# Mutating a minibinder against holo-[acyl-carrier-protein] synthase

The target, bacterial holo-[acyl-carrier-protein] synthase: MIFGIGTDIVRVGRMQEDLDRFGDRFSERILTSGELLDFRKNANKANFLARRFAAKEATVKAMGTGFRDGIQLHDIEVTHDAQGKPILAFHGRAQEFLQAKNIAVAHISLADEKDHAVAFVTLETN

The starting design, a minibinder of 66 residues: RSRLQRLLEAIIEEMGELAERSPRLREVYRLMASTYRSMLRSGVDFEEPEDFAAFQRELERALRRR

Computed backbone of the complex, before any changes:
């Protein structure tokens, strides 16, 4: 059964402005330690952040929670399979929420262009 | 066609490909495609991020009717 869906759009310029203003504190606020390793290798810092922020926002929209009730940006991690396709991993309170709701599968699609990144997340129960 | 519209179309196309391998995603894909088409017919041009927020709201409403 489909538990929920979420989409989000993030302006790359917004990410660049916050990076310029806050530096590493900004990226560390959004990204997990695993994602930070990928971020440090990526030449397009603002675009990378826009994709990740869009993914995490779309995910909490699909959950129906937003970043409330202890659910945090670091609870949602974007990893990749062997072909480079994005996959969601869940930690902390977000993981507990998924378990309590019997959400077993998360699908994510990401698309970006020069100025924006878009994410679409679908969550399925068993 | 705006850049944002092209991004949404890319997402919908990917969902259509996934739906061929996942029957549970087929309903989501059909609702995405019909919602997108309905909004285009209503004159939405997807030039503003608020159009994406509207797309999500309409899609959620359609999913709950099912």
């Amino acid at each position: 059964m489909i538990f929920g869906i979420g989409t989000d759009i993030v302006r790359v310029g917004r990410m660049q402005e916050d990076l310029d203003r806050f530096g590493d504190r900004f990226s560390e606020r959004i990204l997990t330690s695993g994602e930070l390793l990928d971020f440090r290798k990526n030449a397009n810092k603002a675009n990378f952040l826009a994709r990740r922020f869009a993914a995490k926002e779309a995910t909490v929209k699909a959950m129906g929670t937003g970043f409330r009730d202890g659910i945090q940006l670091h609870d949602i991690e974007v990893t990749h399979d062997a072909q480079g396709k994005p996959i969601l991993a869940f930690h902390g309170r977000a993981q507990e929420f998924l378990q309590a709701k019997n959400i077993a599968v998360a699908h994510i699609s990401l698309a970006d262009e020069k100025d924006h990144a878009v994410a679409f997340v679908t969550l399925e129960t068993n | 066609r705006s850049r944002l519209q092209r991004l949404l179309e890319a997402i919908i196309e990917e969902m259509g490909e996934l739906a061929e391998r996942s029957p549970r995603l087929r309903e989501v894909y059909r609702l995405m495609a019909s919602t997108y088409r309905s909004m285009l017919r209503s004159g939405v041009d997807f030039e503003e991020p608020e159009d994406f927020a509207a797309f999500q709201r309409e899609l959620e409403r359609a999913l709950r009717r099912r």

The site consists mostly of target strands. Target I5, I9, V118 and F120 offer a hydrophobic surface, bordered by the acidic D112, E113 and D115 at one end and by H107 and E124 at the other.

The binder covers it with three helices. Helix 1 lays L7, I11 and E14 along the target strand running from S109 to E113. Helix 2 brings V28 and M32 to target F120, and R24 to target E124. Helix 3 sets F52, Q56 and L59 along the target stretch from I5 to I9.

All structures here, and all judgments of whether binding rises, falls or holds, are computed rather than measured. Each trial mutates the best binder so far, called the parent.

## Trial 1: A10R/S22R

A10R/S22R is predicted to stabilize the complex. The binder's short A10 and S22 hardly reach the target. R10 now rests against target A111 and hydrogen-bonds to the D112 backbone, while R22 meets target H107 and forms a salt bridge with E124. Long, positive side chains plausibly suit these acidic borders, though neither mutation is tested alone. Both are carried forward.

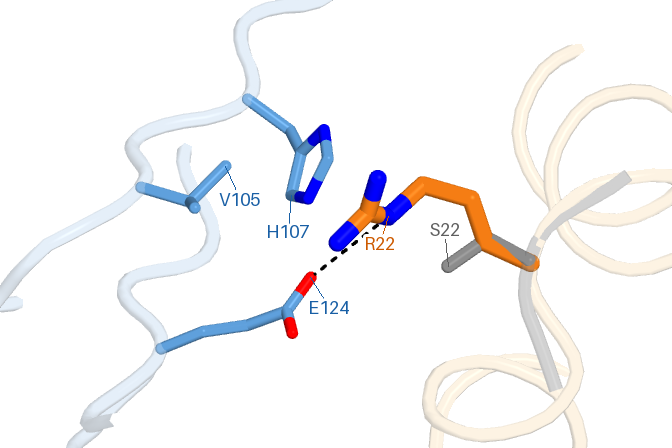
S22R beside target V105, H107 and E124, with the old side chain gray, the new one orange and target residues blue. The close-ups each come from a single predicted structure, whose polar contacts are dashed; only those that persist from model to model count as bonds in the text.

## Trial 2: L4F/L7V

The expected effect of L4F/L7V on affinity is strongly detrimental. In the parent, L4 touches target I9 and H116, and L7 nestles among target A111, D112, E113, H116 and V118. The variant cannot be placed reliably, so we can only infer a cause: valine may be too short, or phenylalanine too bulky. The parent stays.

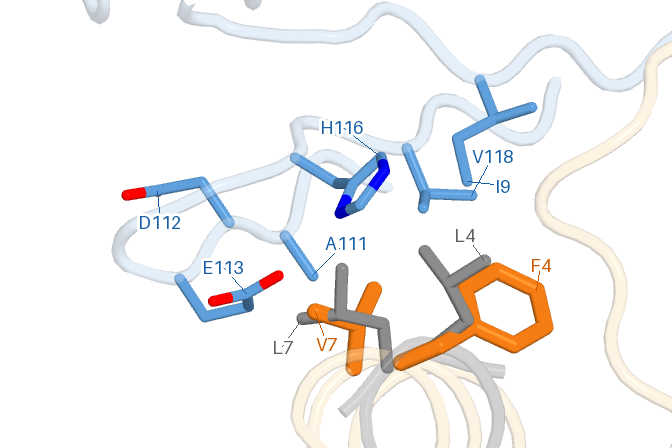
L7V and L4F with target I9, A111, D112, E113, H116 and V118.

## Trial 3: L25K/F52Y

With L25K/F52Y, the modelled association deteriorates sharply. The parent's L25 lies against target H107, and its F52 covers target T7, I9 and V118. No dependable arrangement emerges for the variant. Adding a charge and a hydroxyl to nonpolar contacts may be costly, since polar groups need partners when they leave water. Neither mutation is kept.

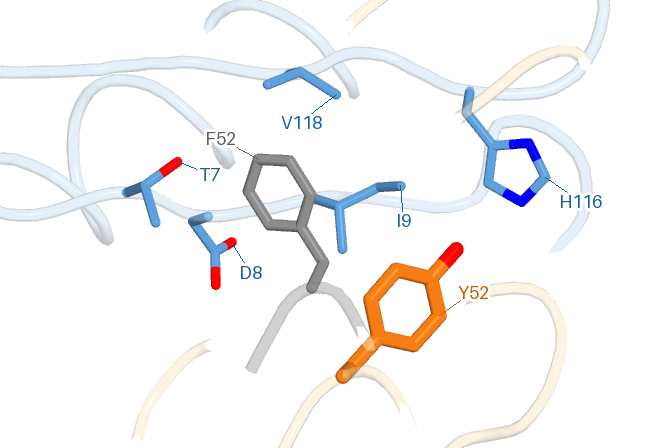
F52Y laid onto the parent's pose, near target T7, D8, I9, H116 and V118.

## Trial 4: I11L/R24A/L25A

In simulations, the I11L/R24A/L25A variant binds far less favorably than the parent and is dropped. Its placement is uncertain, but alanines cannot reproduce binder R24's salt bridge to target E124 and are unlikely to match L25's reach to target H107. Leucine also reshapes binder position 11, beside target S109 and F120. Any of these could contribute.

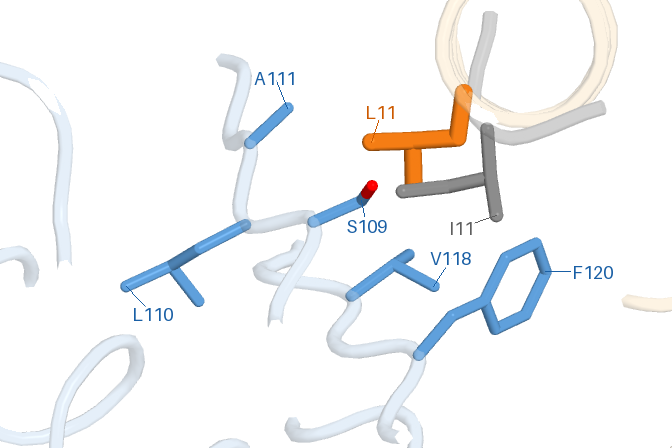
I11L with target S109, L110, A111, V118 and F120.

## Trial 5: R10Y/L25H

When R10Y/L25H is introduced, the predicted complex is much weaker. Binder Y10 still touches target A111 but lacks arginine's hydrogen bond to the D112 backbone. Binder H25 leaves target H107 for M1, I2 and a hydrogen bond with E124, while binder R24 loses its salt bridge to that glutamate. The new contacts apparently fail to repay the lost ones, and the parent stays.

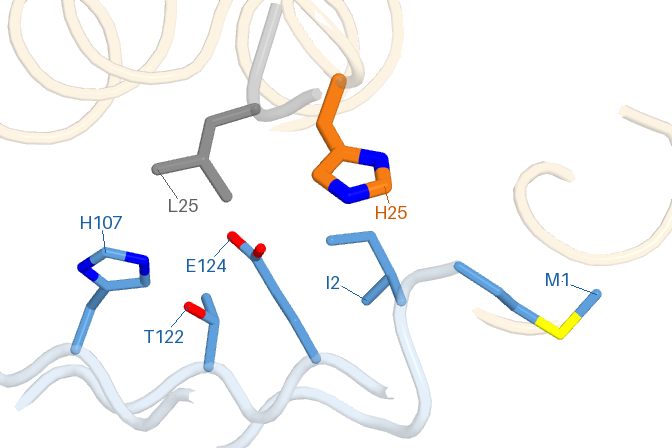
L25H with target M1, I2, H107, T122 and E124.

## Trial 6: R22E/F52L

Carrying R22E/F52L, the modelled complex appears far less stable than the parent's. Binder E22 gives up the salt bridge with target E124 and brings negative charge toward an acidic border. Binder L52 retains target I9 but misses T7 and V118, which the larger ring reaches. Charge mismatch and thinner packing are both plausible causes. The pair is discarded.

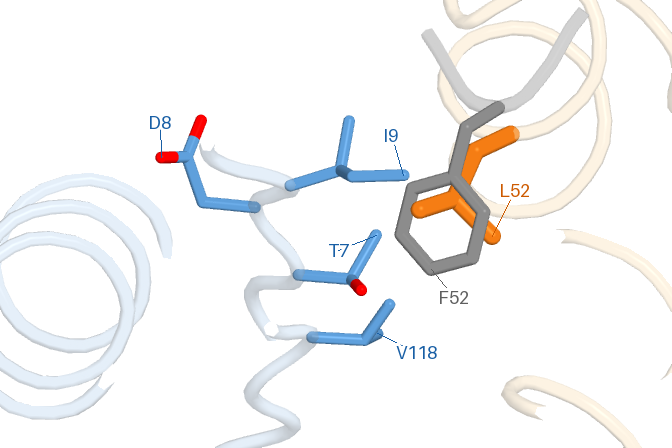
F52L with target T7, D8, I9 and V118.

## Trial 7: R24A/Q56E/E60I

R24A/Q56E/E60I is predicted to stabilize the complex. Binder E56 keeps the hydrogen bond to the target T7 backbone and adds a salt bridge with K61. Binder I60 meets target I5 as glutamate does in the parent, but with better matched, hydrophobic chemistry. These changes seem to outweigh any cost of losing binder R24's salt bridge to target E124. All three mutations enter the new parent.

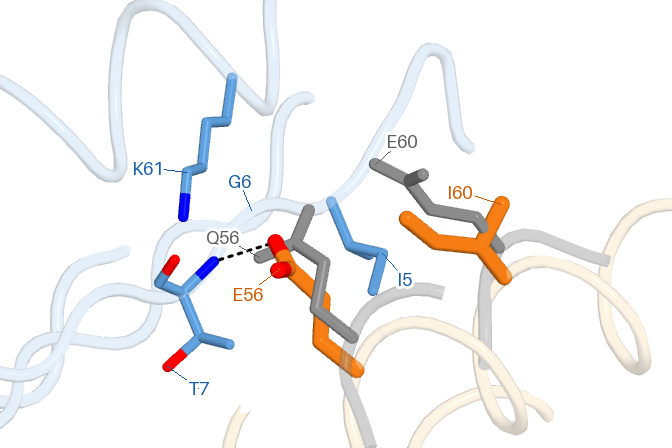
Q56E and E60I with target I5, G6, T7 and K61.

## Trial 8: L8A/I11L/R30E

The computed effect of L8A/I11L/R30E on affinity is strongly detrimental. At binder position 11, leucine retains target S109 and F120 but trades L110 and A111 for V118. Binder positions 8 and 30 have no lasting target contact before or after, so the contacts explain little. Effects on the binder's own fold or charge are possible. The parent stays.

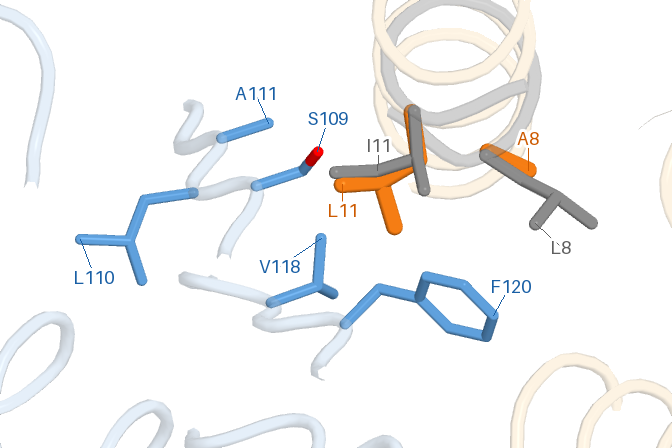
I11L and L8A with target S109, L110, A111, V118 and F120.

## Trial 9: R3Y/L7R/E56D

With R3Y/L7R/E56D, the predicted association deteriorates greatly. Binder Y3 loses the salt bridges to target E113 and D115. Binder R7 hydrogen-bonds to the target D112 backbone, but binder R10 stops doing so, and leucine's contacts with target H116 and V118 vanish. Binder D56 loses the salt bridge to target K61, probably because it is shorter than glutamate. None is kept.

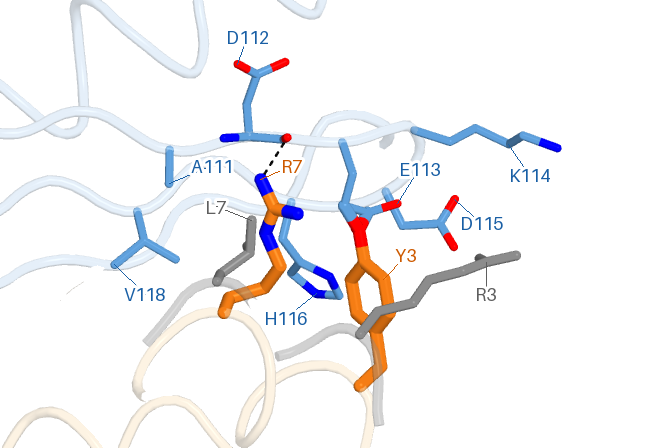
L7R and R3Y with target D112, E113, D115, H116 and V118.

## Trial 10: R3P/L18H

In simulations, the R3P/L18H variant binds about as favorably as the parent. Binder P3 touches target E113 without arginine's salt bridges, suggesting that these are dispensable here. Proline is often tolerated at the start of a helix. Binder H18 only grazes target I108 and S109, where L18 has no lasting contact. Without a clear gain, the parent stays.

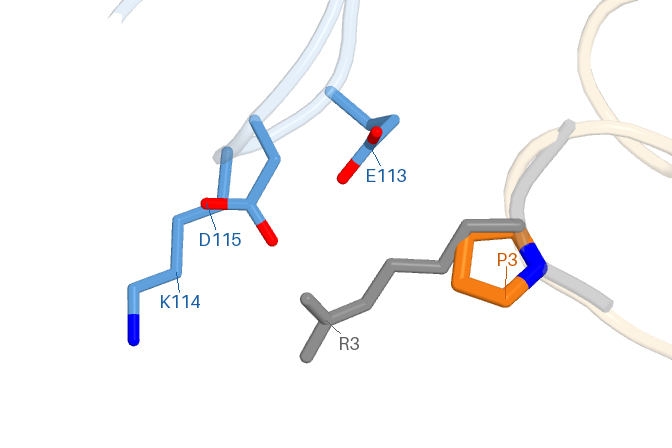
R3P with target E113, K114 and D115.

## Trial 11: R3E/L7Y/M15L

When R3E/L7Y/M15L is introduced, the complex is predicted to be much weaker, and its geometry is unresolved. Judging from the parent, binder E3 could repel target E113 and D115, Y7 could crowd leucine's niche beside target H116 and V118, and L15 could alter methionine's fit against target F120. The variant is dropped.

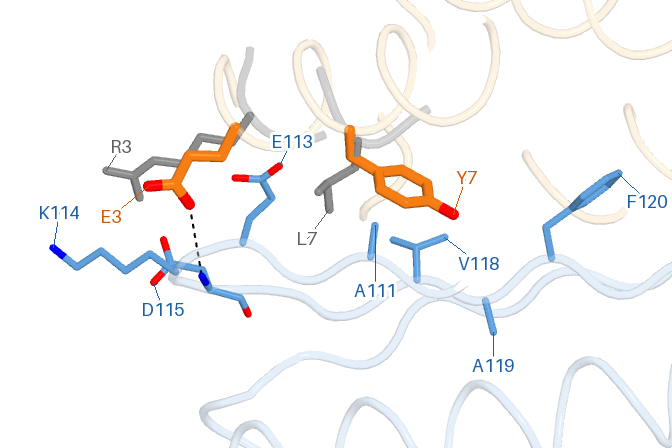
L7Y and R3E with target A111, E113, D115, V118 and F120.

## Trial 12: R3P/A53D/L59V

Carrying R3P/A53D/L59V, the computed complex appears far less stable than the parent's. Binder D53 gains a salt bridge with target K61, but V59 loses target F120 and P3 again lacks salt bridges. The binder shifts, separating its F52 from target I9 and its L25 from target H107. Since R3P is tolerated in trial 10, the helix 3 mutations are likelier causes. The parent stays.

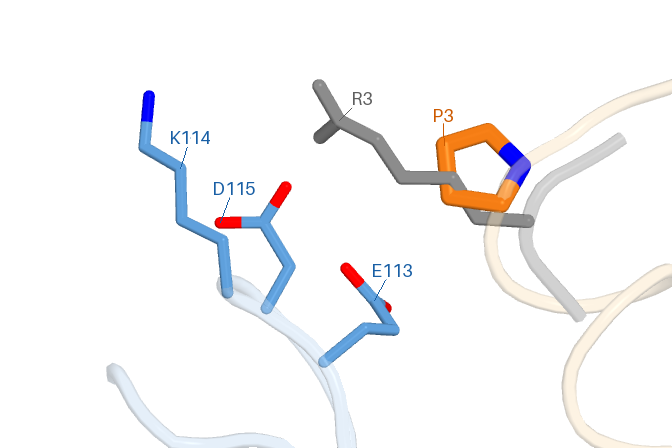
R3P near target E113, K114 and D115.

## Trial 13: R3Y/E14N/L59F

R3Y/E14N/L59F is predicted to destabilize the complex severely. Binder Y3 forfeits the salt bridges, and N14 hydrogen-bonds to target S109 without glutamate's packing. Binder F59 retains target I5 and F120, yet nearby binder E56 loses its hydrogen bond to the target T7 backbone. The larger ring may disturb how helix 3 sits, though its effect is not isolated. None is kept.

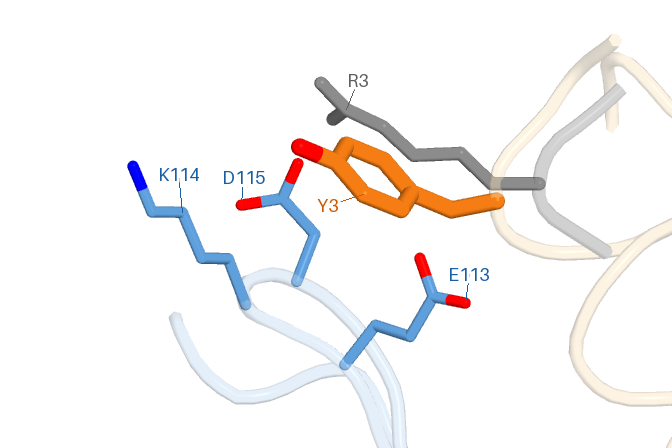
R3Y with target E113, K114 and D115.

## Trial 14: E14R/L25F/E56L

The expected effect of E14R/L25F/E56L on affinity is strongly detrimental. At binder position 14, the hydrogen bond moves from target S109 to the L110 backbone, and binder F25 adds contacts with target I2 and E124. However, binder L56 cannot bond to target T7 or K61, and binder I60 leaves target I5. Those helix 3 losses may dominate. The parent stays.

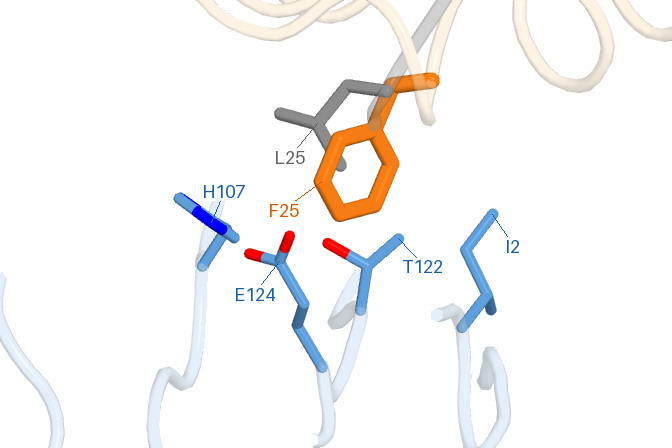
L25F with target I2, H107, T122 and E124.

## Trial 15: R10A/R22S/L25F

With R10A/R22S/L25F, the modelled association deteriorates sharply. Removing the arginines erases their links to target A111, D112, H107 and E124, while binder F25 touches target H107 and T122 just as leucine does. This supports the value of the arginine pair, although a cost from phenylalanine cannot be excluded. The variant is discarded.

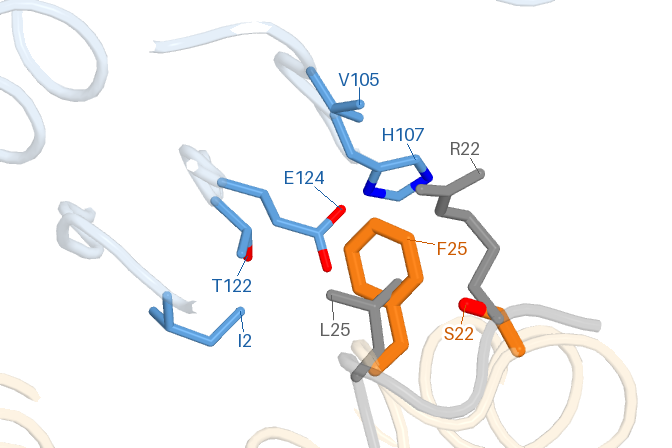
L25F and R22S with target I2, V105, H107, T122 and E124.

## Trial 16: L4N/P49F/L59M

In simulations, the L4N/P49F/L59M variant binds far less favorably than the parent, which is retained. The parent's L4 and P49 both touch target I9, and its L59 lies against target I5 and F120. Polar asparagine and bulky phenylalanine might spoil the fit around target I9, but without a trustworthy structure the cause remains open.

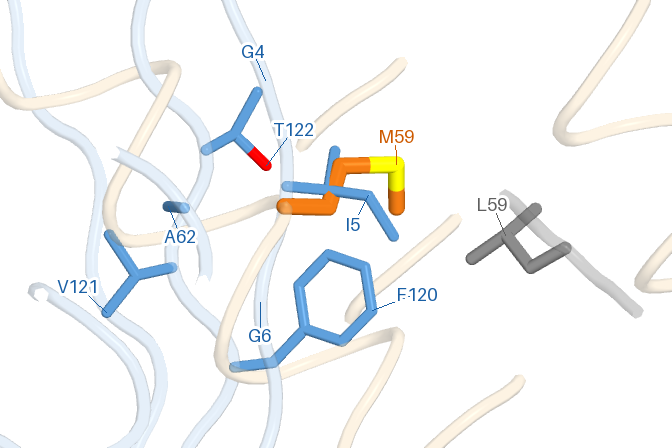
L59M laid onto the parent's pose, near target I5, G6, F120 and T122.

## Trial 17: R22S/E56Q/I60E

When R22S/E56Q/I60E is introduced, the predicted complex is weaker. All three mutations restore starting residues. Binder S22 offers target E124 a hydrogen bond in place of a salt bridge, Q56 keeps the bond to target T7 but loses K61, and E60 returns a charge beside target I5. The parent's combination seems better matched and stays.

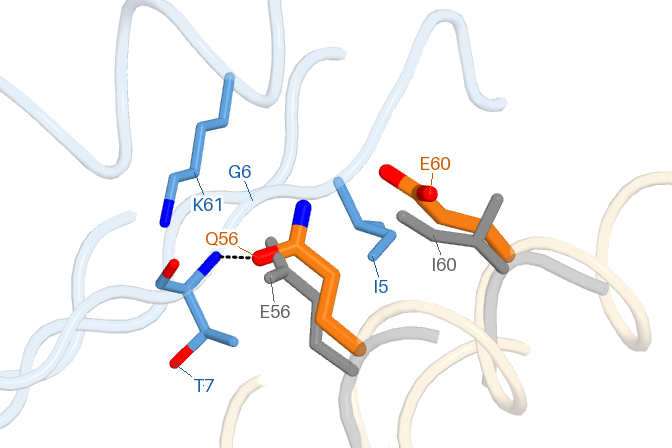
E56Q and I60E with target I5, G6, T7 and K61.

## Trial 18: I11L/E14Q/L18H

Carrying I11L/E14Q/L18H, the modelled complex appears more stable than the parent's, and all three mutations are kept. Binder L11 trades target A111 for V118 while retaining S109, L110 and F120. Binder Q14 hydrogen-bonds to the target L110 backbone instead of S109. Binder H18 now hydrogen-bonds to target S109 and the I108 backbone.

H18 makes only glancing contact in trial 10, so Q14 may free target S109 for it. I11L also appears in the unfavorable trials 4 and 8, a reminder that a combination's outcome cannot be assigned to each member.

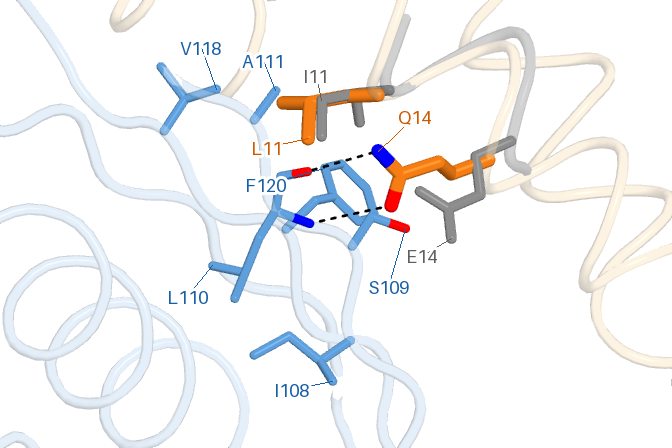
I11L and E14Q with target I108, S109, L110, A111, V118 and F120.

## The resulting design

The best design comes from trial 18 and is predicted to bind far better than the start, with a confidently modelled interface. It carries A10R/I11L/E14Q/L18H/S22R/R24A/Q56E/E60I.

Its sequence: RSRLQRLLERLIEQMGEHAERRPALREVYRLMASTYRSMLRSGVDFEEPEDFAAFERELIRALRRR

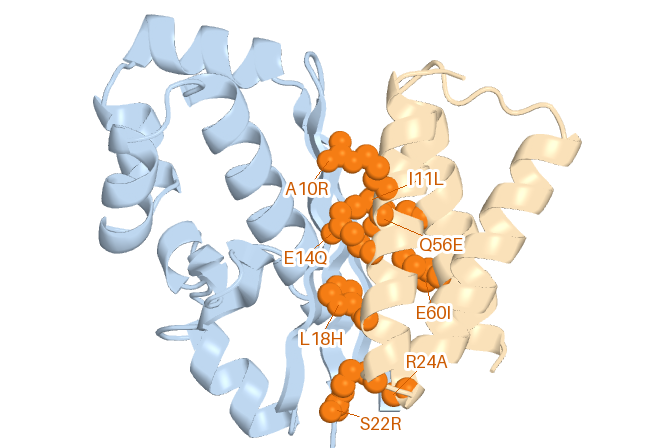
The final complex, with the target pale blue, the binder pale orange and side chains that differ from the start as orange spheres.

## What this target wants from a binder

The predictions favor a closely fitted hydrophobic center. Binder L4, L7 and F52 cover the patch formed by target I9, H116 and V118. Binder L11, M15, V28, M32 and L59 surround target F120, while binder I60 meets target I5 and binder L25 meets target H107 and T122.

Around that center, they favor polar side chains long enough to reach a specific partner: arginine at 10 for the target D112 backbone, arginine at 22 for target E124, and glutamate at 56 for target K61 and the T7 backbone. Glutamine at 14 and histidine at 18, introduced alongside L11, supply hydrogen bonds along target I108 to L110. The salt bridges from binder positions 3 and 24 appear less important.

The predictions argue against acidic residues facing the acidic borders, shortening or neutralizing binder E56, and the tested replacements of binder L4, L7, L25, F52 and L59. Each warning rests on combined mutations, but together they suggest preserving the size and shape of these nonpolar side chains while adding complementary polar contacts at the edges.